Q: The target is a predicted cupin-superfamily enzyme from Serpentinimonas maccroryi, possibly a single domain of it.

Target sequence: MSEHDLFRFGPLPSGEPELSRPRRDRRIAGLPLRQTWDLLDAPLQGARTFSTGLWRCEVGEWAIAFGPTEREVFTVLEGRCRIRRDDGSHVEAGPGQTIHIPPGFTGSFQVLEAVLKVYVIVE

Starting nanobody, numbered sequentially: EVQLVESGGGLVQTGDSLRLSCAASGSLESDAKMAWFRQAPGKQRELVARVRGSGRTIYADFAKVRFTISRDTAKQTVYLQMSSLRPEDTAVYYCAVKDSSGYYWGQGTQVTVSS

A model of the two together, with the target as the first chain:
């Protein structure tokens, strides 16, 4: 996908995803398979980047560490998840709900019911 | 566990060149990014340059002309060639790896550029 194209995607992903599982040192629960359809990854000014796509993940939980300028907004299309802070509190989202993860965030991503999400990441 | 070992920092004079190296241990995801950040006293940590597994690079504006990032995939090592160094480049330089779960950081290496 070219950064200069007008295009539509979702709600269902198509094509081959990139596959991953949380590394052992970040794994909290389960061994969830993560599927990423990174549809656009474009440069912005000042060494920043913009990316967007679709993502699926099985039930599980792993630690996350966002970069100092990395920000994500995602909307849950299917399933249910929590973004947990280091102090144990969390924000939960189900279908139609949106979560913002700020730069420098540390905590965990918990998938309660297998998730499909659309994401936008600037970093 | 991903561990990062930086080397190549030191005290140099204005106009000098310096090459930083960072080796990553552990198996990296194919799309993992390797990067250099820096942090001067009293300032926020900022991106210097980043390289993807494909070899695609991104540079901060201050680094575009004077710095070159490169990667040896077989050695899982990232380099930062810095030239025409200036006192304002004085900072702790941090190696980073970003995978699908987030960032891993090295301990940092001090670069000090004297007048």
């Amino acid at each position: 996908m070219s950064e200069h194209d007008l295009f539509r995607f979702g709600p269902l992903p198509s094509g081959e995803p990139e596959l991953s599982r949380p590394r052992r040192d970040r794994r909290i629960a389960g061994l969830p398979l993560r599927q990423t359809w990174d549809l656009l990854d474009a440069p912005l000014q000042g060494a920043r980047t913009f990316s967007t796509g679709l993502w699926r993940c099985e039930v599980g939980e792993w630690a996350i560490a966002f970069g100092p300028t990395e920000r994500e907004v995602f909307t849950v299309l299917e399933g249910r998840c929590r973004i947990r802070r280091d102090d144990g509190s969390h924000v939960e989202a189900g279908p139609g709900q949106t979560i913002h993860i700020p730069p420098g965030f540390t905590g965990s991503f918990q998938v309660l019911e297998a998730v499909l999400k659309v994401y936008v990441i600037v970093e | 566990e991903v561990q990062l070992v930086e080397s190549g920092g030191g005290l140099v004079q204005t106009g000098d060149s310096l090459r930083l190296s960072c080796a990553a241990s552990g198996s990296l995801e194919s799309d993992a990014k390797m990067a250099w950040f820096r942090q001067a006293p009293g300032k926020q940590r900022e991106l210097v340059a980043r390289v993807r597994g494909s070899g695609r690079t991104i540079y901060a504006d201050f680094a575009k002309v004077r710095f070159t990032i490169s990667r040896d995939t077989a050695k899982q090592t990232v380099y930062l060639q810095m030239s025409s160094l200036r006192p304002e480049d004085t900072a702790v330089y941090y190696c980073a790896v970003k995978d699908s779960s987030g960032y891993y950081w090295g301990q940092g290496t001090q670069v000090t550029v004297s007048s």

A: Every structure here is computed, and every effect reflects a model's rating of the interface rather than a measurement.

Q: What does Tyr59Trp/Tyr104Thr do to the nanobody?

A: It scores about level with the start, which remains the running best. Binder position 59 only grazes the target either way. In CDR3, the smaller Thr104 gives up tyrosine's packing on target Arg23 and Arg26 and its hydrogen bond to Arg26. A new salt bridge from binder Arg52 to target Glu18 may compensate.

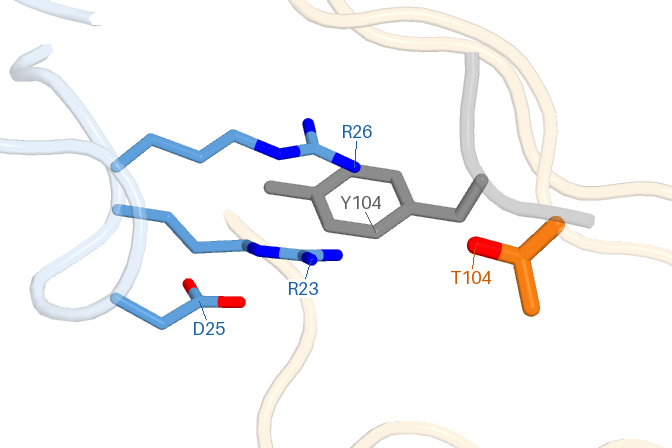
Tyr104Thr near target Arg23, Asp25 and Arg26, with the old side chain gray, the new orange and the target blue. Each close-up shows one of several predicted models, with close polar atoms joined by dashes; the text goes by what most predictions agree on, which may be fewer bonds.

Q: And Ile58Val/Ser100Gly/Ser101Thr/Tyr103His?

A: Computed binding goes down. Originally, Ile58 rests against target Ala47 and Thr49, both serines hydrogen-bond to target Arg34, and Tyr103 links to target Arg26, Ala65 and Glu123. The candidate has no reliable pose, so what survives is unclear.

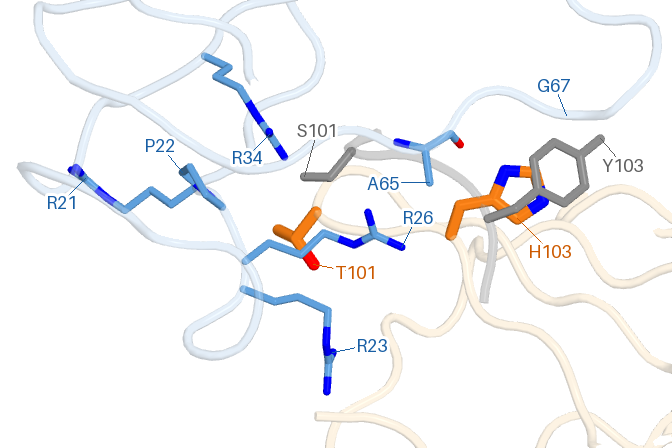
Ser101Thr/Tyr103His laid onto the earlier pose, near target Arg26, Arg34 and Ala65.

Q: How does Lys33Tyr/Arg50Tyr fare?

A: It is inferior by the score, and its placement is uncertain. Lys33 has no steady contact, but Arg50 in CDR2 hydrogen-bonds to target Thr49 and pairs with Glu123. Neutral tyrosine cannot form that salt bridge, a plausible cost.

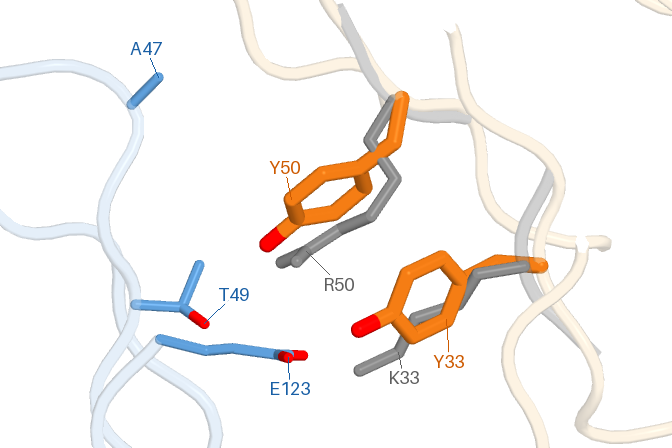
Lys33Tyr/Arg50Tyr laid onto the earlier pose, near target Ala47, Thr49 and Glu123.

Q: What about Ser100Pro/Tyr103Gly?

A: Computed binding hardly moves. Proline lacks the serine's hydrogen bonds to target Ser20 and Arg34, and Gly103 makes no lasting contact. Possibly offsetting this, binder Asp31 pairs with target Arg34, while framework Phe37 and Leu47 settle against target Ala47 and Pro43.

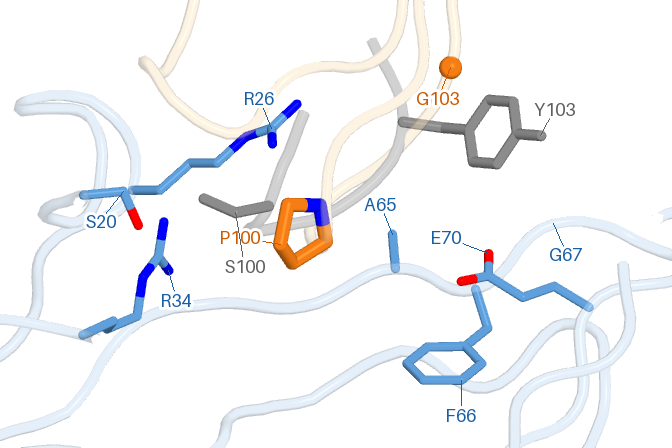
Ser100Pro/Tyr103Gly near target Ser20, Arg26, Arg34 and Ala65.

Q: And Ser27Arg/Ser100Ala/Tyr103Gly/Tyr104Trp?

A: It roughly ties the start. All four positions lose hydrogen bonds, and Arg27 and Trp104 merely brush target Arg23. Binder Asp31 again finds target Arg34, and binder Ser54 bonds to target Glu18, suggesting that the starting interface can trade one contact for another.

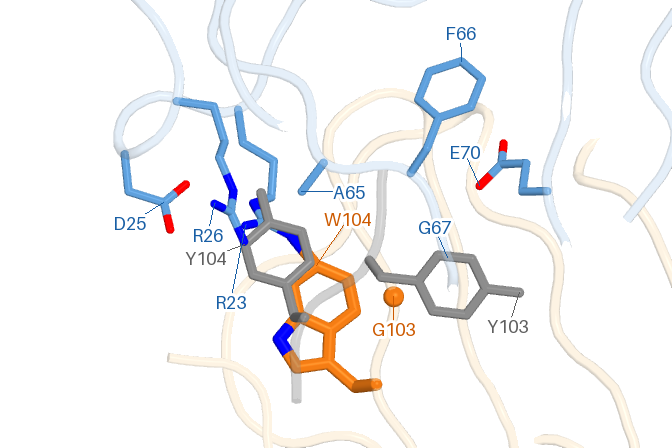
Tyr103Gly/Tyr104Trp near target Arg23, Arg26 and Ala65.

Q: What happens with Glu29Lys/Arg52Gly/Lys98Arg/Ser101Gln?

A: This is expected to be a weaker binder. Binder Glu29, Arg52 and Lys98 originally pair with target Arg34, Asp41 and Glu70, respectively. Reversing the first charge and removing the second may hurt, but no dependable pose confirms it.

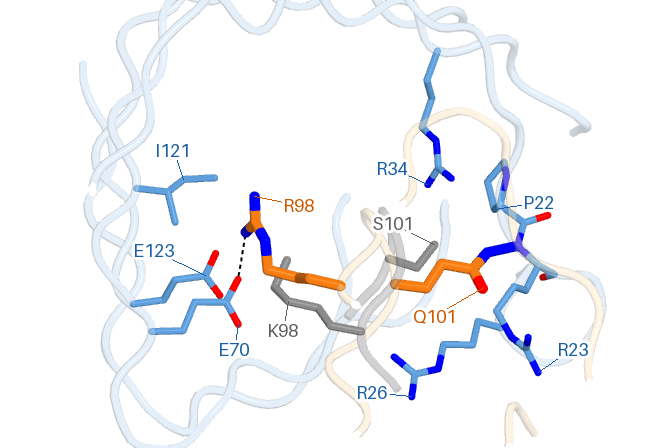
Lys98Arg/Ser101Gln near target Arg26, Arg34, Glu70 and Glu123.

Q: How about Lys33Ile/Ile58Leu/Ser101Thr/Tyr103His?

A: It scores above the start and becomes the running best. Leu58 lies against target Asp41, Ala42, Pro43 and Thr49, a broader patch than isoleucine covered. Thr101 exchanges bonds to target Arg34 and Ala65 for one to Arg26. His103 keeps the bond to target Glu123 and packs against Gly67 and Glu70, while position 33 still makes no steady contact. Thr101 and His103 also appeared in a lower-scoring candidate, so context seems to matter.

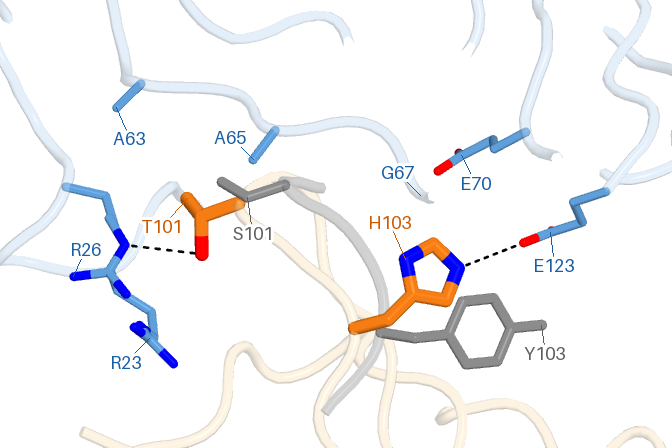
Ser101Thr/Tyr103His near target Arg26, Ala65, Glu70 and Glu123, with the old binder laid onto the new pose.

Q: Building on that, what does Arg56Lys/Ser100Gly do?

A: Computed binding drops. In CDR2, Lys56 keeps arginine's hydrogen bond to the backbone of target Asp38 but loses the salt bridge, perhaps because lysine spans fewer partners. Position 100 loses a backbone bond to target Ala65, and binder Glu29 lets go of target Arg23 and Arg34.

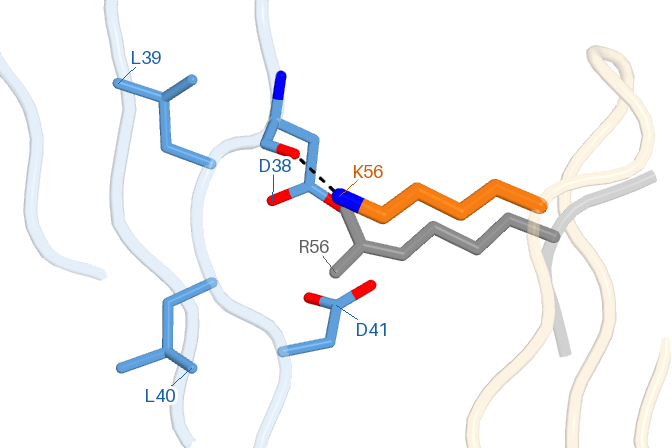
Arg56Lys near target Asp38, Leu39, Leu40 and Asp41.

Q: And Leu28Trp/Gly102Phe?

A: It is far superior by the score and takes over as the running best. Gly102 only skimmed target Ala65, whereas phenylalanine lies against Arg26, Ala63, Ile64 and Ala65. Its ring plausibly covers nonpolar surface that glycine left open. Binder Glu29 also gains a salt bridge to target Arg26. Position 28 just brushes target Arg23 either way, making Phe102 the likelier contributor, though it is not tested alone.

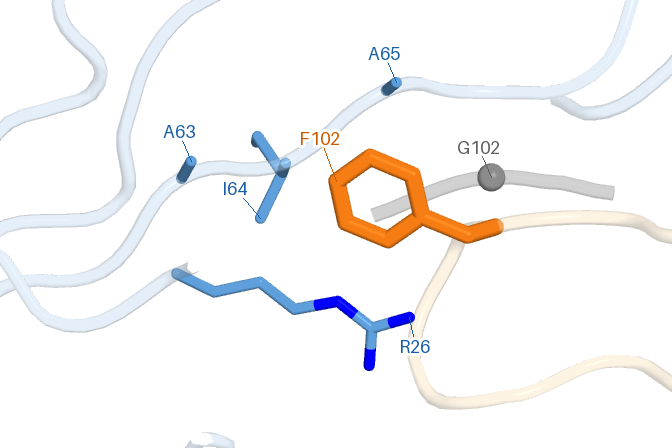
Gly102Phe near target Arg26, Ala63, Ile64 and Ala65.

Q: What comes of Arg52Ser/Ser54Ala/Leu58Arg/Tyr59Pro?

A: Computed binding falls steeply, and no trustworthy pose emerges. Serine cannot reproduce Arg52's salt bridges to target Asp38 and Asp41, and Arg58 puts a charge where leucine packed. Proline may also distort the binder's backbone, but these effects cannot be separated.

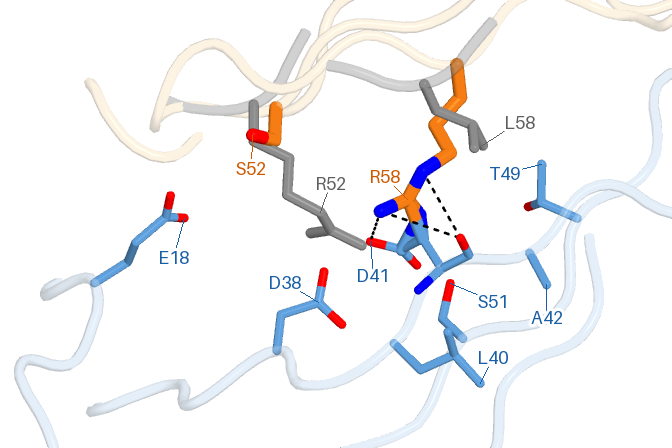
Arg52Ser/Leu58Arg near target Asp38, Asp41, Ala42 and Thr49.

Q: What about Thr101Ser/Phe102Val?

A: It scores far below the running best. Thr101 packs against target Ile64, Ala65 and Phe66 and bonds to Ala65's backbone; serine keeps only Phe66. Val102 retains only target Arg26, and binder Glu29 loses both its salt bridges. The smaller side chains appear to leave this patch underfilled.

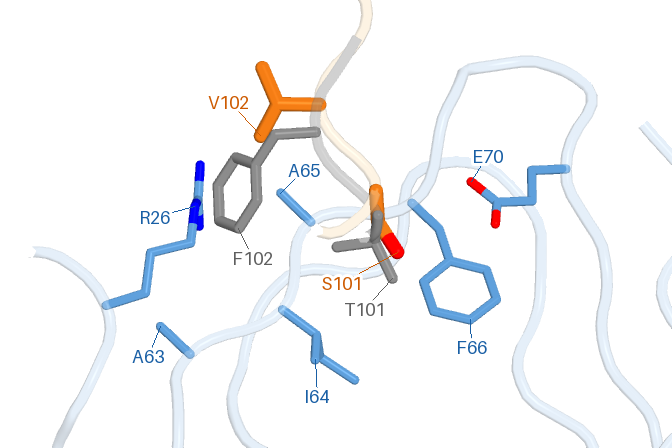
Thr101Ser/Phe102Val near target Arg26, Ala63, Ile64, Ala65 and Phe66.

Q: And Leu58Ser/Tyr104His?

A: A weaker binder is expected. Ser58 replaces leucine's broad packing with a hydrogen bond to the backbone of target Asp41, probably a poor exchange on this partly nonpolar patch. The shorter His104 loses tyrosine's bond to target Arg26.

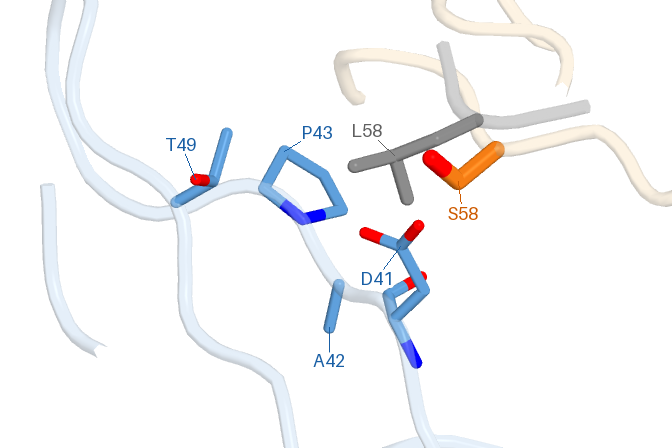
Leu58Ser near target Asp41, Ala42, Pro43 and Thr49.

Q: How does Glu29Asp/Asp99Thr/Thr101Ser/Phe102Val do?

A: It is markedly inferior by the score and cannot be placed with confidence. The last two mutations already scored poorly together. In addition, neutral threonine cannot keep Asp99's salt bridges to target Arg23 and Arg26, and Asp29 has less reach than the glutamate linking target Arg26 and Arg34.

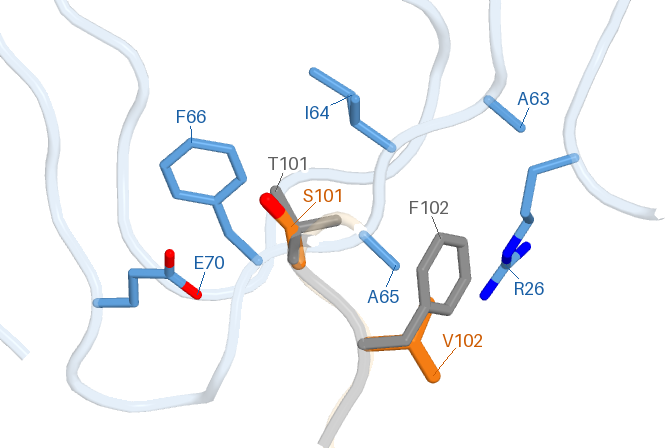
Thr101Ser/Phe102Val near target Arg26, Ile64, Ala65 and Phe66.

Q: What does Trp28Leu/Ser100Gly give?

A: Computed binding goes up, making this the running best. The contacts do not explain why, since both positions have at most glancing contact before and after. Glycine might ease the CDR3 turn here, although it also featured in lower-scoring candidates before Phe102 arrived. Evidently the design does not need Trp28.

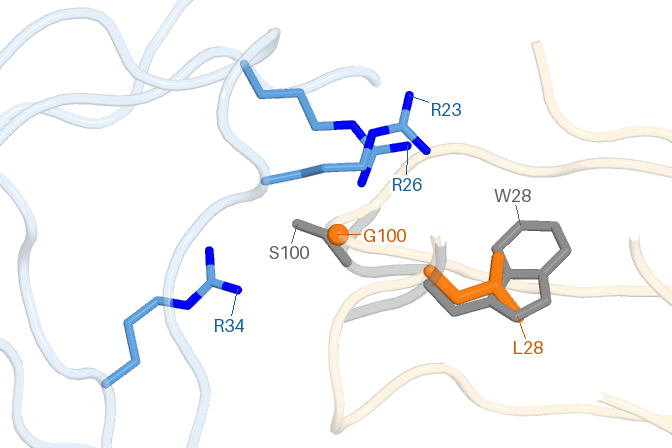
Trp28Leu/Ser100Gly near target Arg23, Arg26 and Arg34.

Q: And Ser27Asp/Ser54Arg/Tyr59Val/Tyr104Phe?

A: It scores well below the running best, a large drop. Asp27 and Arg54 keep their backbone bonds to target Arg23 and Glu18 and even add packing, while Val59 loses only a faint contact. However, Phe104 lacks the hydroxyl for bonding to target Arg26, and binder Arg50 and Arg52 both release target Ser51. Those lost bonds may be responsible.

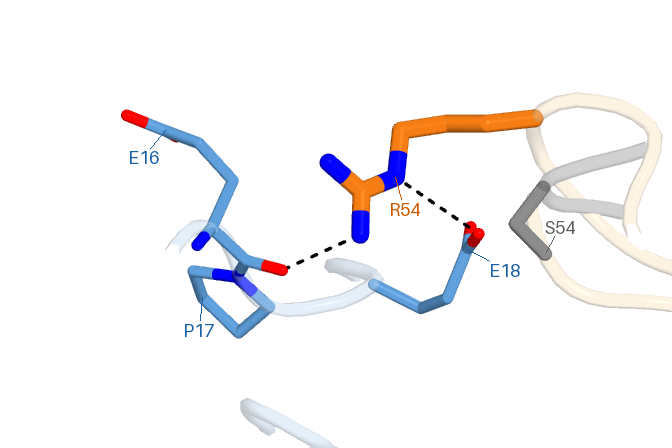
Ser54Arg near target Glu16, Pro17 and Glu18.

Q: What about Ser54Gly/Thr101Ile/Phe102Leu/His103Met?

A: It is expected to be a much weaker binder, with no credible pose. Isoleucine lacks threonine's hydroxyl, leucine lacks the flat ring, and methionine is a poor substitute for His103's hydrogen bond to target Glu123. Hydrophobicity alone seems insufficient here, though Gly54 could also contribute.

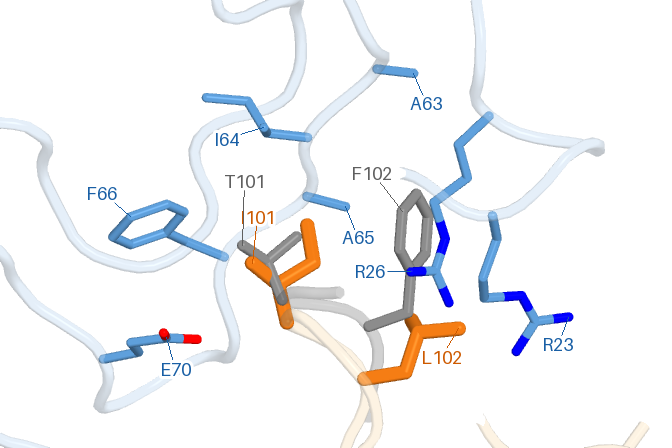
Thr101Ile/Phe102Leu near target Arg26, Ile64, Ala65 and Phe66.

Q: And Arg52Lys/Tyr104Phe?

A: Computed binding goes down sharply. Lys52 preserves the salt bridges to target Asp38 and Asp41, but loses arginine's packing on Asp38 and its bond to Ser51. Phe104 again misses the bond to target Arg26. Either could matter: position 104 tolerated replacement in the starting design, but every later candidate changing it scores lower, always alongside other mutations.

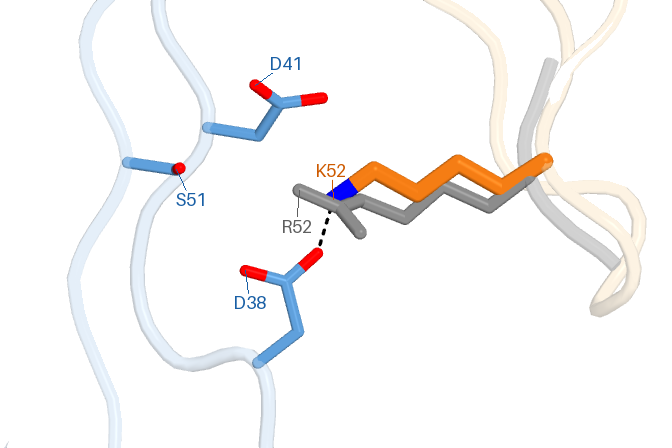
Arg52Lys near target Asp38, Asp41 and Ser51.

Q: Which design is best overall?

A: The Trp28Leu/Ser100Gly candidate, which scores far above the start and has a confidently predicted interface. Relative to the start, it carries Lys33Ile/Ile58Leu/Ser100Gly/Ser101Thr/Gly102Phe/Tyr103His.

Its sequence: EVQLVESGGGLVQTGDSLRLSCAASGSLESDAIMAWFRQAPGKQRELVARVRGSGRTLYADFAKVRFTISRDTAKQTVYLQMSSLRPEDTAVYYCAVKDGTFHYWGQGTQVTVSS

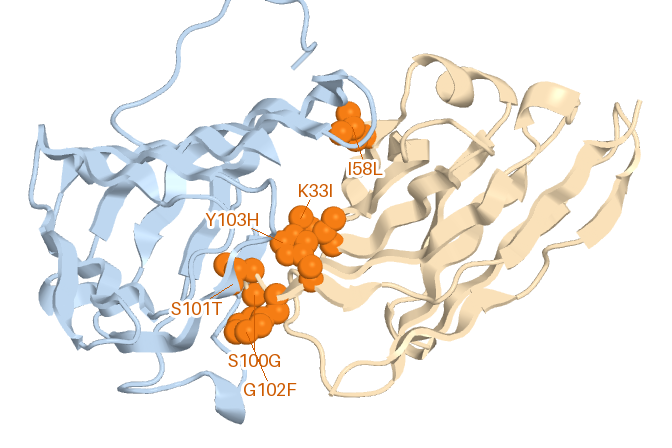
The final complex, with the target pale blue, the binder pale orange and side chains differing from the start as orange spheres.

Q: What does this target want from a binder?

A: The predictions favor close packing surrounded by complementary charges. In CDR3, that means an aromatic ring at 102 against target Arg26 and Ala63 to Ala65, with threonine at 101 reaching Ile64 and Phe66. In CDR2, leucine at 58 covers target Asp41 to Pro43 and Thr49.

The target's Arg23, Arg26 and Arg34 suit acidic partners, here binder Glu29 and Asp99. Its Asp38, Asp41, Glu70 and Glu123 suit basic ones: binder Arg50, Arg52, Arg56 and Lys98. Binder His103 and Tyr104 add hydrogen bonds to target Glu123 and Arg26.

The predictions argue against shrinking the side chains at 101 and 102, making 58 polar, removing those charges, swapping the CDR2 arginines even for lysine, or dropping Tyr104's hydroxyl from the final interface. Because the mutations always come in groups, each single-position preference remains an inference.